User: A tryptophan near the start of the target chain marks this site, beside a stretch of beta strands. The target is a gamma-butyrobetaine hydroxylase-like N-terminal domain-containing protein from Acuticoccus, and the binder is a nanobody, numbered sequentially rather than by an antibody scheme.

Target: MQPIPWPTRLTVNRDHSVLTVDYDDGTRHAVSAELLRVMTPSAERTGHGARQVIGGKRGVTIRSIDPVGRYAVRIGFDDGHDTGLYTFETLHNLGTSPDELFAAYEAELAKVALSRDRPGIAPAPS

Starting nanobody: DVQLVESGGGLVQPGGSLRLSCAASGFTSDDYTLGWFRQAPGKEREFIGAISVLSGLKFYAVSVKGRFTISRDNSKNTLYLQMNSLRPEDTAVYYCAAADGGALFGDESFDYWGQGTLVTVSS

The predicted pose of the binder on its target:
């Protein structure tokens, strides 16, 4: 198992729309608040038997980031969602190919009749 | 040079409140993080909380969330730690710290340190 790089710095921009993560290997990832929100590892997205697709989160902002243990942060958003526990591995995965993840998310929204502007939660399409 | 000077420590009874101050100077931009740590005798230095000056975002350790509040006075460039519902286990030397840019929650992420101010919670 290859070790993942260790984060050294977390930075949120002035309008709270982007989380930047610096790593000890020199890597710098930028992850939008919307991507963090719609990829939440909480039960809202992971479901109880089926993964959910979450719409209506355009423009969501980060409200809080709190350490949990040695390997994770809890991220709260301005829509009141604060149950997502993001491991450093999850943050790294989200930051590796964020545009690809976001494009796949948009495709799933279309299949379930949601959008970035249309709120709702629906089971992910097969 | 960056300088951090803590004040406001002292003796307080359990259930009481105390406000610590940290006068910060020497920064050349608003892209930095100010934080509080504490160290009880025989224990490792513990992160309490921080505020990003750039974003205003606040971070709190689970052990103090809900009891402690971090704030900053822009006009005085002063960081505050409001401590409520104090307990004997809050007894420690409290340190103000700063990092260039963003920070993680360990003391190795912070580049500048104050001298510390002692808080004793005892009946």
């Amino acid at each position: 198992m290859q070790p993942i790089p260790w984060p050294t710095r977390l930075t949120v921009n002035r309008d709270h729309s982007v989380l930047t993560v610096d790593y000890d290997d020199g890597t710098r990832h930028a992850v939008s608040a919307e991507l963090l929100r719609v990829m939440t590892p909480s039960a809202e997205r992971t479901g109880h038997g089926a993964r959910q697709v979450i719409g209506g989160k355009r423009g969501v902002t980060i409200r809080s980031i709190d350490p949990v243990g040695r390997y994770a942060v809890r991220i709260g958003f301005d829509d009141g969602h604060d149950t997502g526990l993001y491991t450093f591995e999850t943050l790294h995965n989200l930051g590796t190919s964020p545009d690809e993840l976001f494009a796949a998310y948009e495709a799933e929204l279309a299949k379930v009749a949601l959008s970035r502007d249309r709120p709702g939660i629906a089971p992910a399409p097969s | 040079d960056v300088q951090l000077v803590e004040s406001g420590g002292g003796l307080v009874q359990p259930g009481g409140s105390l406000r610590l101050s940290c006068a910060a100077s020497g920064f050349t931009s608003d892209d930095y993080t100010l934080g509080w740590f504490r160290q009880a005798p025989g224990k490792e230095r513990e992160f309490i909380g921080a505020i990003s000056v750039l974003s205003g975002l606040k971070f709190y350790a689970v052990s103090v969330k809900g009891r402690f509040t971090i704030s900053r006075d822009n006009s005085k460039n002063t960081l505050y730690l409001q401590m409520n519902s104090l307990r004997p286990e809050d007894t420690a030397v409290y340190y103000c710290a700063a990092a260039d840019g963003g920070a993680l929650f360990g003391d190795e992420s912070f580049d500048y340190w104050g001298q510390g101010t002692l808080v004793t919670v005892s009946s």

What happens when the binder's Leu54 changes to Thr and Ser55 to Asp?

Expert: Every structure and outcome here is computed, not measured. This variant comes out far behind the start in the prediction. In the starting CDR2 loop, Leu54 rests on target Arg14, while Ser55 touches target Val12 and has a backbone hydrogen bond with His16. The variant has no reliable placement on the target, and either change could be responsible.

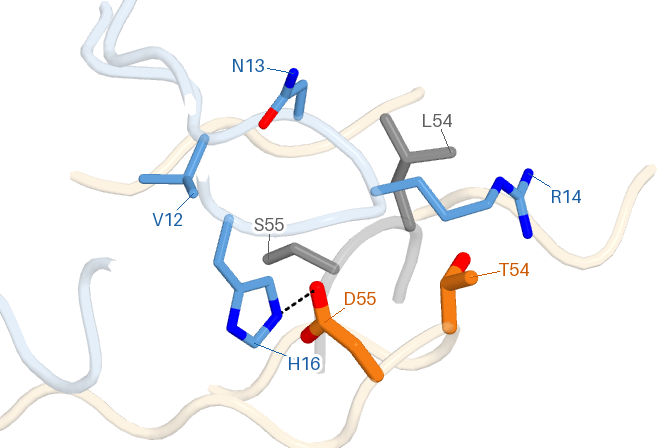
Leu54 to Thr and Ser55 to Asp near target Val12, Arg14 and His16, with old side chains gray, new ones orange and target residues blue. Only one of the repeated predictions is pictured each time, with dashes for its possible hydrogen bonds; a bond that most other predictions lack is treated as absent in the text.

User: What about Ser52 to Gln, also in CDR2?

Expert: It is predicted to bind better and becomes the current lead. Ser52 makes no consistent contact, whereas Gln52 hydrogen-bonds to the backbone of target Leu10 and Val12. The longer side chain probably lets its amide reach a strand that serine cannot.

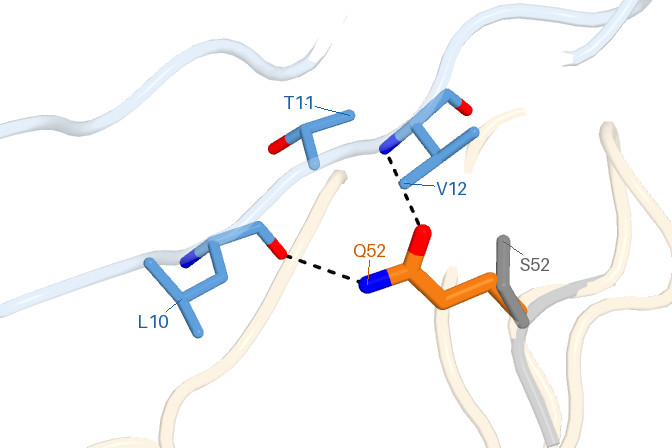
Ser52 to Gln beside target Leu10, Thr11 and Val12.

User: And Leu54 to Ser with Gly102 to Pro?

Expert: The pair is expected to reduce affinity sharply. In the lead, Leu54 only grazes target Arg14, while Gly102 in CDR3 has backbone hydrogen bonds with target Arg9 and Thr11. No dependable complex emerges for the variant. Proline restricts the backbone and lacks an amide hydrogen, which could disturb that bonding, though its effect is not isolated.

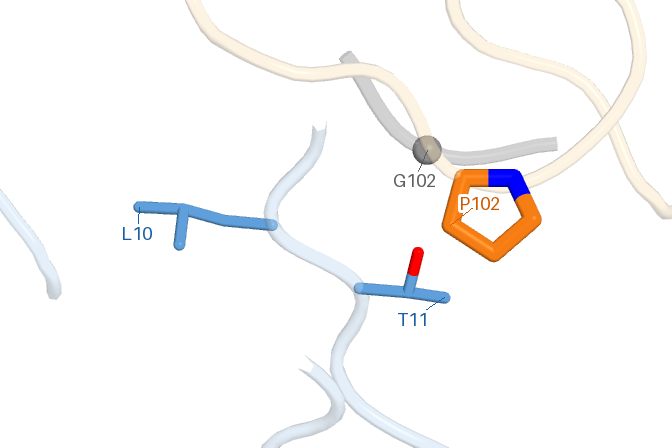
Gly102 to Pro, overlaid on the lead's pose, near target Leu10 and Thr11.

User: How does Gln52 to Ser with Leu104 to Arg fare?

Expert: It falls far behind in the prediction, with no trustworthy pose. It removes both the glutamine that bonds to the strand and a CDR3 leucine lying against target Pro7, Thr8 and Leu10. Since the start docks with Ser52, the arginine is implicated, probably because a long, charged group suits this largely nonpolar patch poorly.

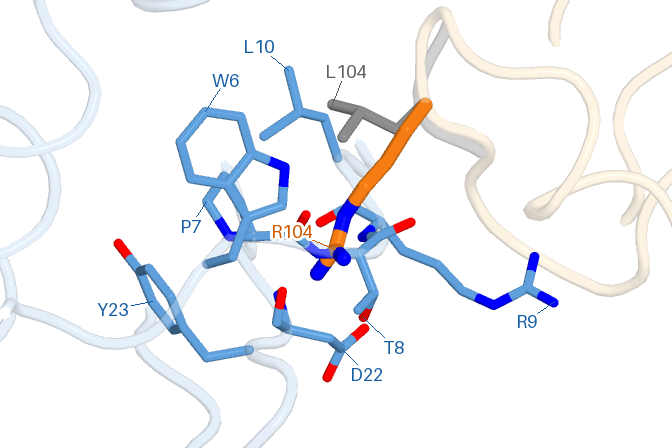
Leu104 to Arg, overlaid on the lead's pose, near target Pro7, Thr8 and Leu10.

User: What of Gln52 to His with Phe105 to Tyr?

Expert: Predicted binding is much worse. The lead's Phe105 nestles against target Leu10, Pro67 and Val73, but the variant cannot be placed with confidence. Tyrosine may push a hydroxyl into that hydrophobic cluster, or histidine may miss the backbone bonds that glutamine makes.

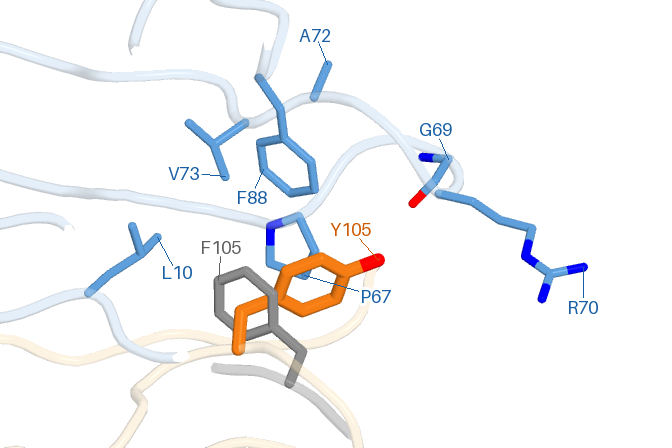
Phe105 to Tyr, overlaid on the lead's pose, among target Leu10, Pro67 and Val73.

User: And Phe105 to Pro alone?

Expert: This is predicted to bind worse. Proline keeps the contact with target Pro67 but reaches neither Leu10 nor Val73. Binder Ala103 also loses its backbone bond to target Leu10, and binder Leu57 its contact with target Arg63. The phenyl ring seems both to fill the cluster and to steady its own loop.

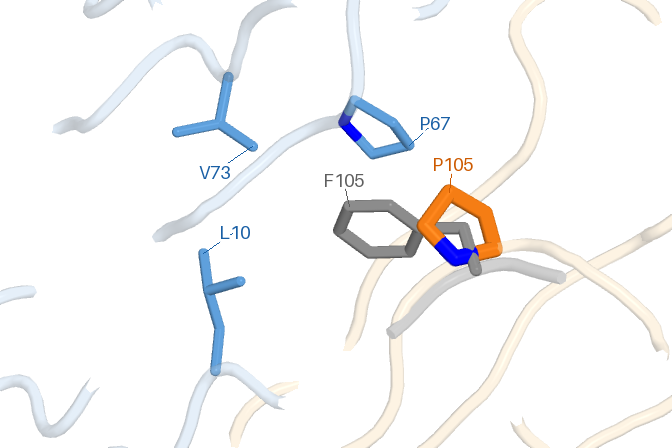
Phe105 to Pro with target Leu10, Pro67 and Val73.

User: What does Asp100 to Ser do?

Expert: It leaves predicted binding about the same, so the lead keeps Asp100. This CDR3 residue has a backbone hydrogen bond with target Arg9, which serine merely brushes. Neither that bond nor the negative charge appears to matter much.

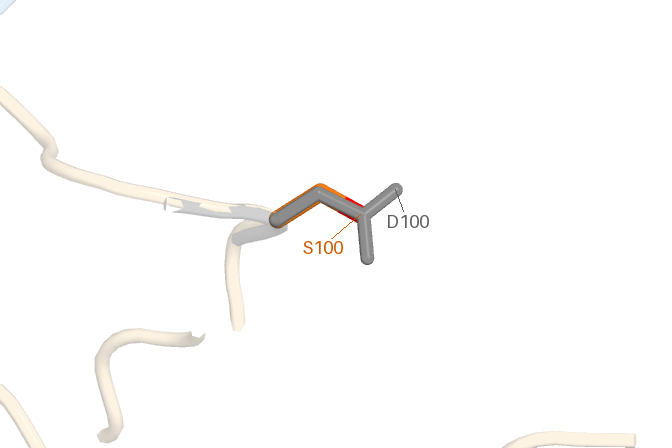
Asp100 to Ser, with no target residue close enough to draw.

User: How about Gly106 to Tyr with Asp111 to Glu, both in CDR3?

Expert: The variant comes out ahead in the prediction, and both changes join Gln52 in the current lead. Where glycine has no lasting contact, Tyr106 lies against target Trp6 and hydrogen-bonds to the backbone of target Arg70. Meanwhile, the salt bridge from Asp111 to target Arg9 gives way to a glancing touch. The added aromatic surface is a plausible cause, but the changes are not separated.

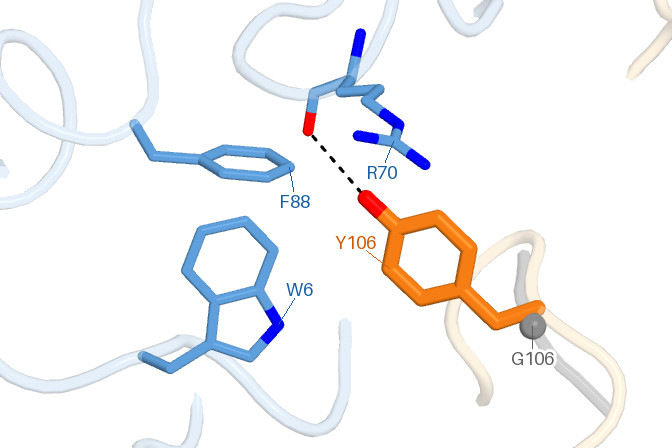
Gly106 to Tyr near target Trp6, Arg70 and Phe88.

User: What follows from Lys58 to Tyr with Leu104 to Asp?

Expert: A large drop in affinity is expected. Binder position 58 skims target Ile65 and Asp66 with either side chain. Asp104 still meets target Thr8 but loses leucine's contacts with Pro7 and Leu10. Elsewhere, binder Gln52 gains target Thr11 and binder Leu57 leaves target Ile62. Taken with the arginine variant, this suggests that position 104 tolerates neither charge.

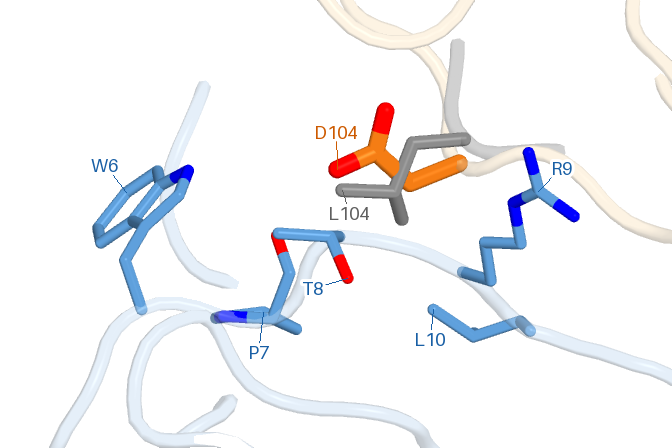
Leu104 to Asp beside target Pro7, Thr8 and Leu10.

User: And Gly102 to Asp with Ala103 to Val?

Expert: That variant is predicted to bind far worse and has no settled pose. In the lead, Gly102 has a backbone hydrogen bond with target Arg9, and Ala103 pairs backbone to backbone with target Leu10. Larger side chains at either position may obstruct such a close approach to the strand.

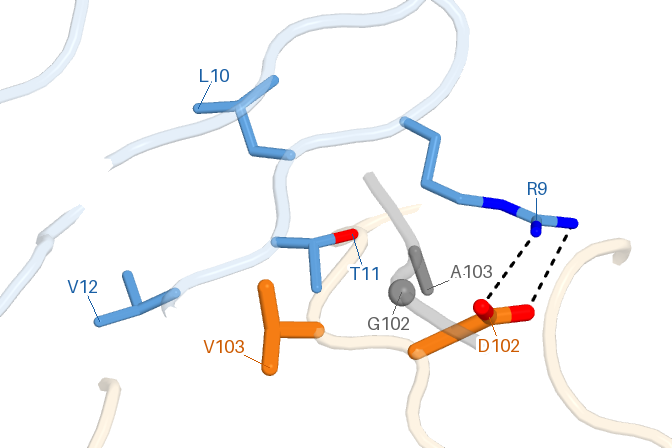
Gly102 to Asp and Ala103 to Val along target Arg9, Leu10 and Thr11.

User: What about Tyr106 to Phe?

Expert: The prediction puts it roughly level with the lead, and Tyr106 stays. Phenylalanine rests against target Arg70, replacing tyrosine's Trp6 contact and its bond to the Arg70 backbone. The hydroxyl therefore looks dispensable when the ring remains.

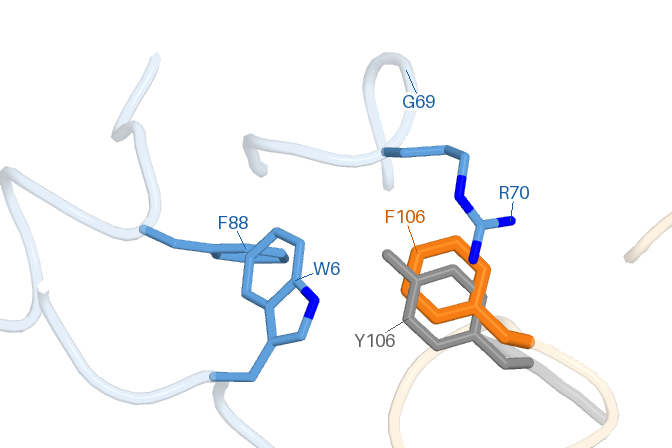
Tyr106 to Phe near target Trp6, Arg70 and Phe88.

User: How do Ser55 to Leu and Leu57 to His fare together?

Expert: They are expected to reduce affinity greatly. Ser55 sits by target Val12 and His16, and Leu57 spans those residues plus Ile62, Arg63 and Ile65. The variant's placement is too uncertain to read contacts from. Leucine might crowd position 55, while the more polar histidine might fit poorly on the surface under position 57.

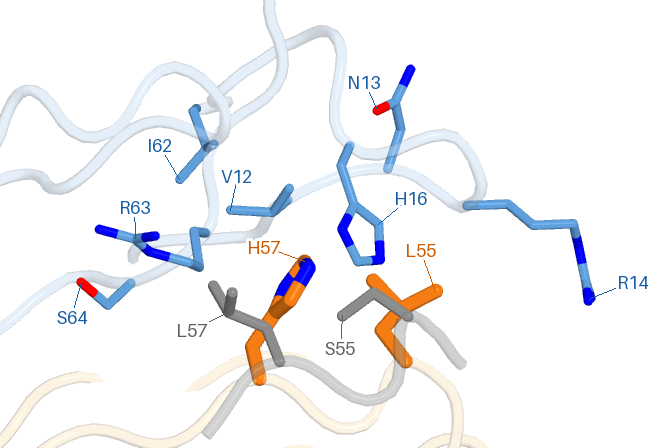
Ser55 to Leu and Leu57 to His near target Val12, His16, Ile62 and Arg63.

User: And Ser55 to Leu with Leu104 to Ile?

Expert: This also lands far behind in the prediction, without a credible docking. The shared change casts suspicion on bulk at position 55, beside target Val12 and His16. However, isoleucine branches closer to the backbone than leucine and may fit differently against target Pro7, Thr8 and Leu10.

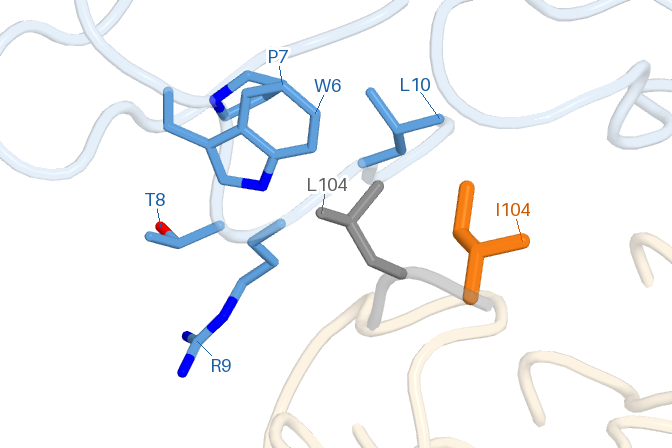
Leu104 to Ile, overlaid on the lead's pose, near target Pro7, Thr8 and Leu10.

User: What happens with Tyr106 to Leu and Ser109 to Arg?

Expert: The variant is predicted to bind much worse. Leu106 scarcely reaches target Trp6 and has no bond to Arg70. Arg109 leans on target Thr8, whereas serine hydrogen-bonds to its backbone. Binder Gly102 also loses its bond with target Arg9, and Phe105 its contact with target Leu10, suggesting that the disturbance spreads through CDR3.

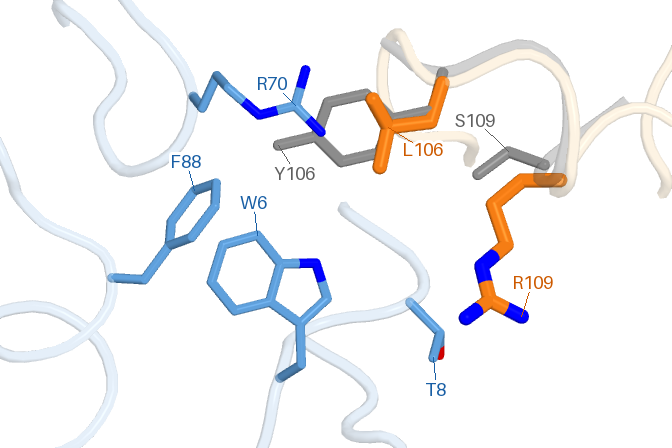
Tyr106 to Leu and Ser109 to Arg with target Trp6, Thr8 and Arg70.

User: What about Phe59 to Ser with Asp100 to Ser?

Expert: Together they are expected to enhance affinity greatly, and both enter the current lead. Phe59 in CDR2 lies against target Ile65, whereas Ser59 hydrogen-bonds to that residue's backbone. Position 100 hardly touches target Arg9 before or after. Binder Leu57 trades target Ile62 and Arg63 for Ser64, and Gly102 loses its Arg9 bond. Because Asp100 to Ser alone is neutral in an earlier lead, Ser59 is the likelier contributor, perhaps by satisfying a backbone group that a phenyl ring cannot.

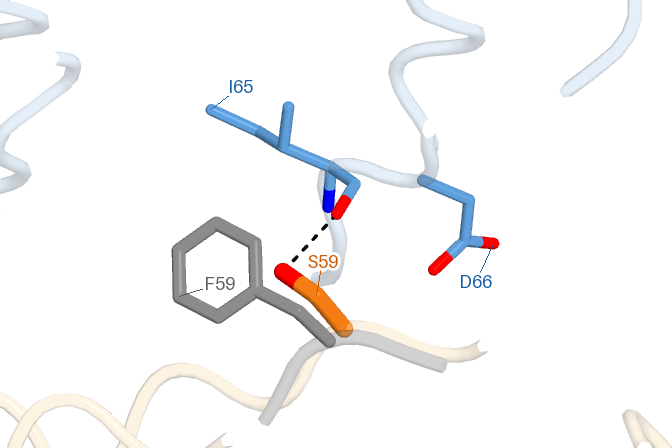
Phe59 to Ser beside target Ile65 and Asp66.

User: And Gln52 to Tyr with Leu54 to Gln?

Expert: Predicted binding is essentially unchanged, so neither is carried forward. Tyr52 gives up the bonds to target Leu10 and Val12 and settles against Thr11. Gln54 meets target Arg14 more fully than leucine does, and binder Leu57 shifts from target Ser64 back to Ile62. New packing may offset the lost hydrogen bonds.

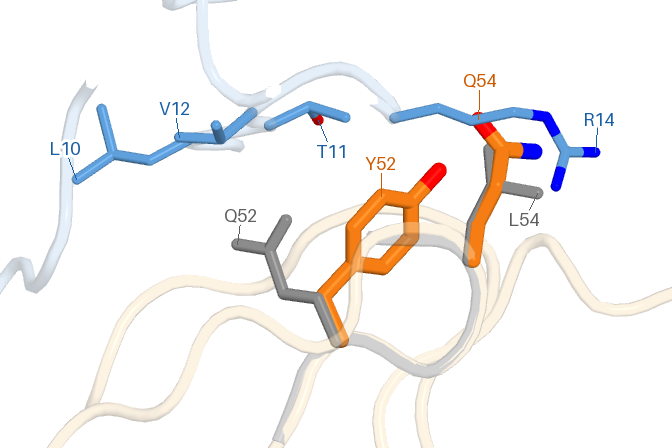
Gln52 to Tyr and Leu54 to Gln near target Leu10, Thr11, Val12 and Arg14.

User: Which design ranks best overall, and what does this target want from a binder?

Expert: The best carries Ser52 to Gln, Phe59 to Ser, Asp100 to Ser, Gly106 to Tyr and Asp111 to Glu. It is predicted to bind far better than the start, with a confidently modelled interface.

Its sequence is: DVQLVESGGGLVQPGGSLRLSCAASGFTSDDYTLGWFRQAPGKEREFIGAIQVLSGLKSYAVSVKGRFTISRDNSKNTLYLQMNSLRPEDTAVYYCAAASGGALFYDESFEYWGQGTLVTVSS

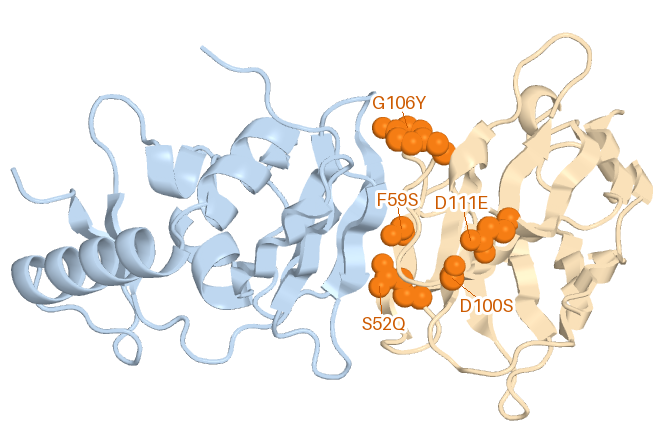
The whole final complex, with the target pale blue, the binder pale orange and side chains that differ from the start as orange spheres.

The predictions favor a binder that hydrogen-bonds to the backbone of the target's strands and covers the nonpolar patches beside them. In CDR2, that means Gln52 reaching target Leu10 and Val12, a small polar Ser59 at target Ile65, and Leu57 lying across Val12 and Ile65. Tyrosine can also serve at 52, at least alongside Gln54.

In CDR3, they favor Leu104 against target Pro7 and Leu10, Phe105 against target Leu10, Pro67 and Val73, and tyrosine or phenylalanine at 106 near target Arg70. Position 100 accepts aspartate or serine. Binder Asp30 and Lys65 form salt bridges with target Arg14 and Asp66, respectively, and binder Phe47 covers target Pro67, though no variant tests these contacts.

The predictions argue against charge at binder position 104 and proline at 105. With less certainty, since the changes come in pairs, they also favor keeping positions 55, 102, 103 and 109 small, where the binder runs close to the target chain.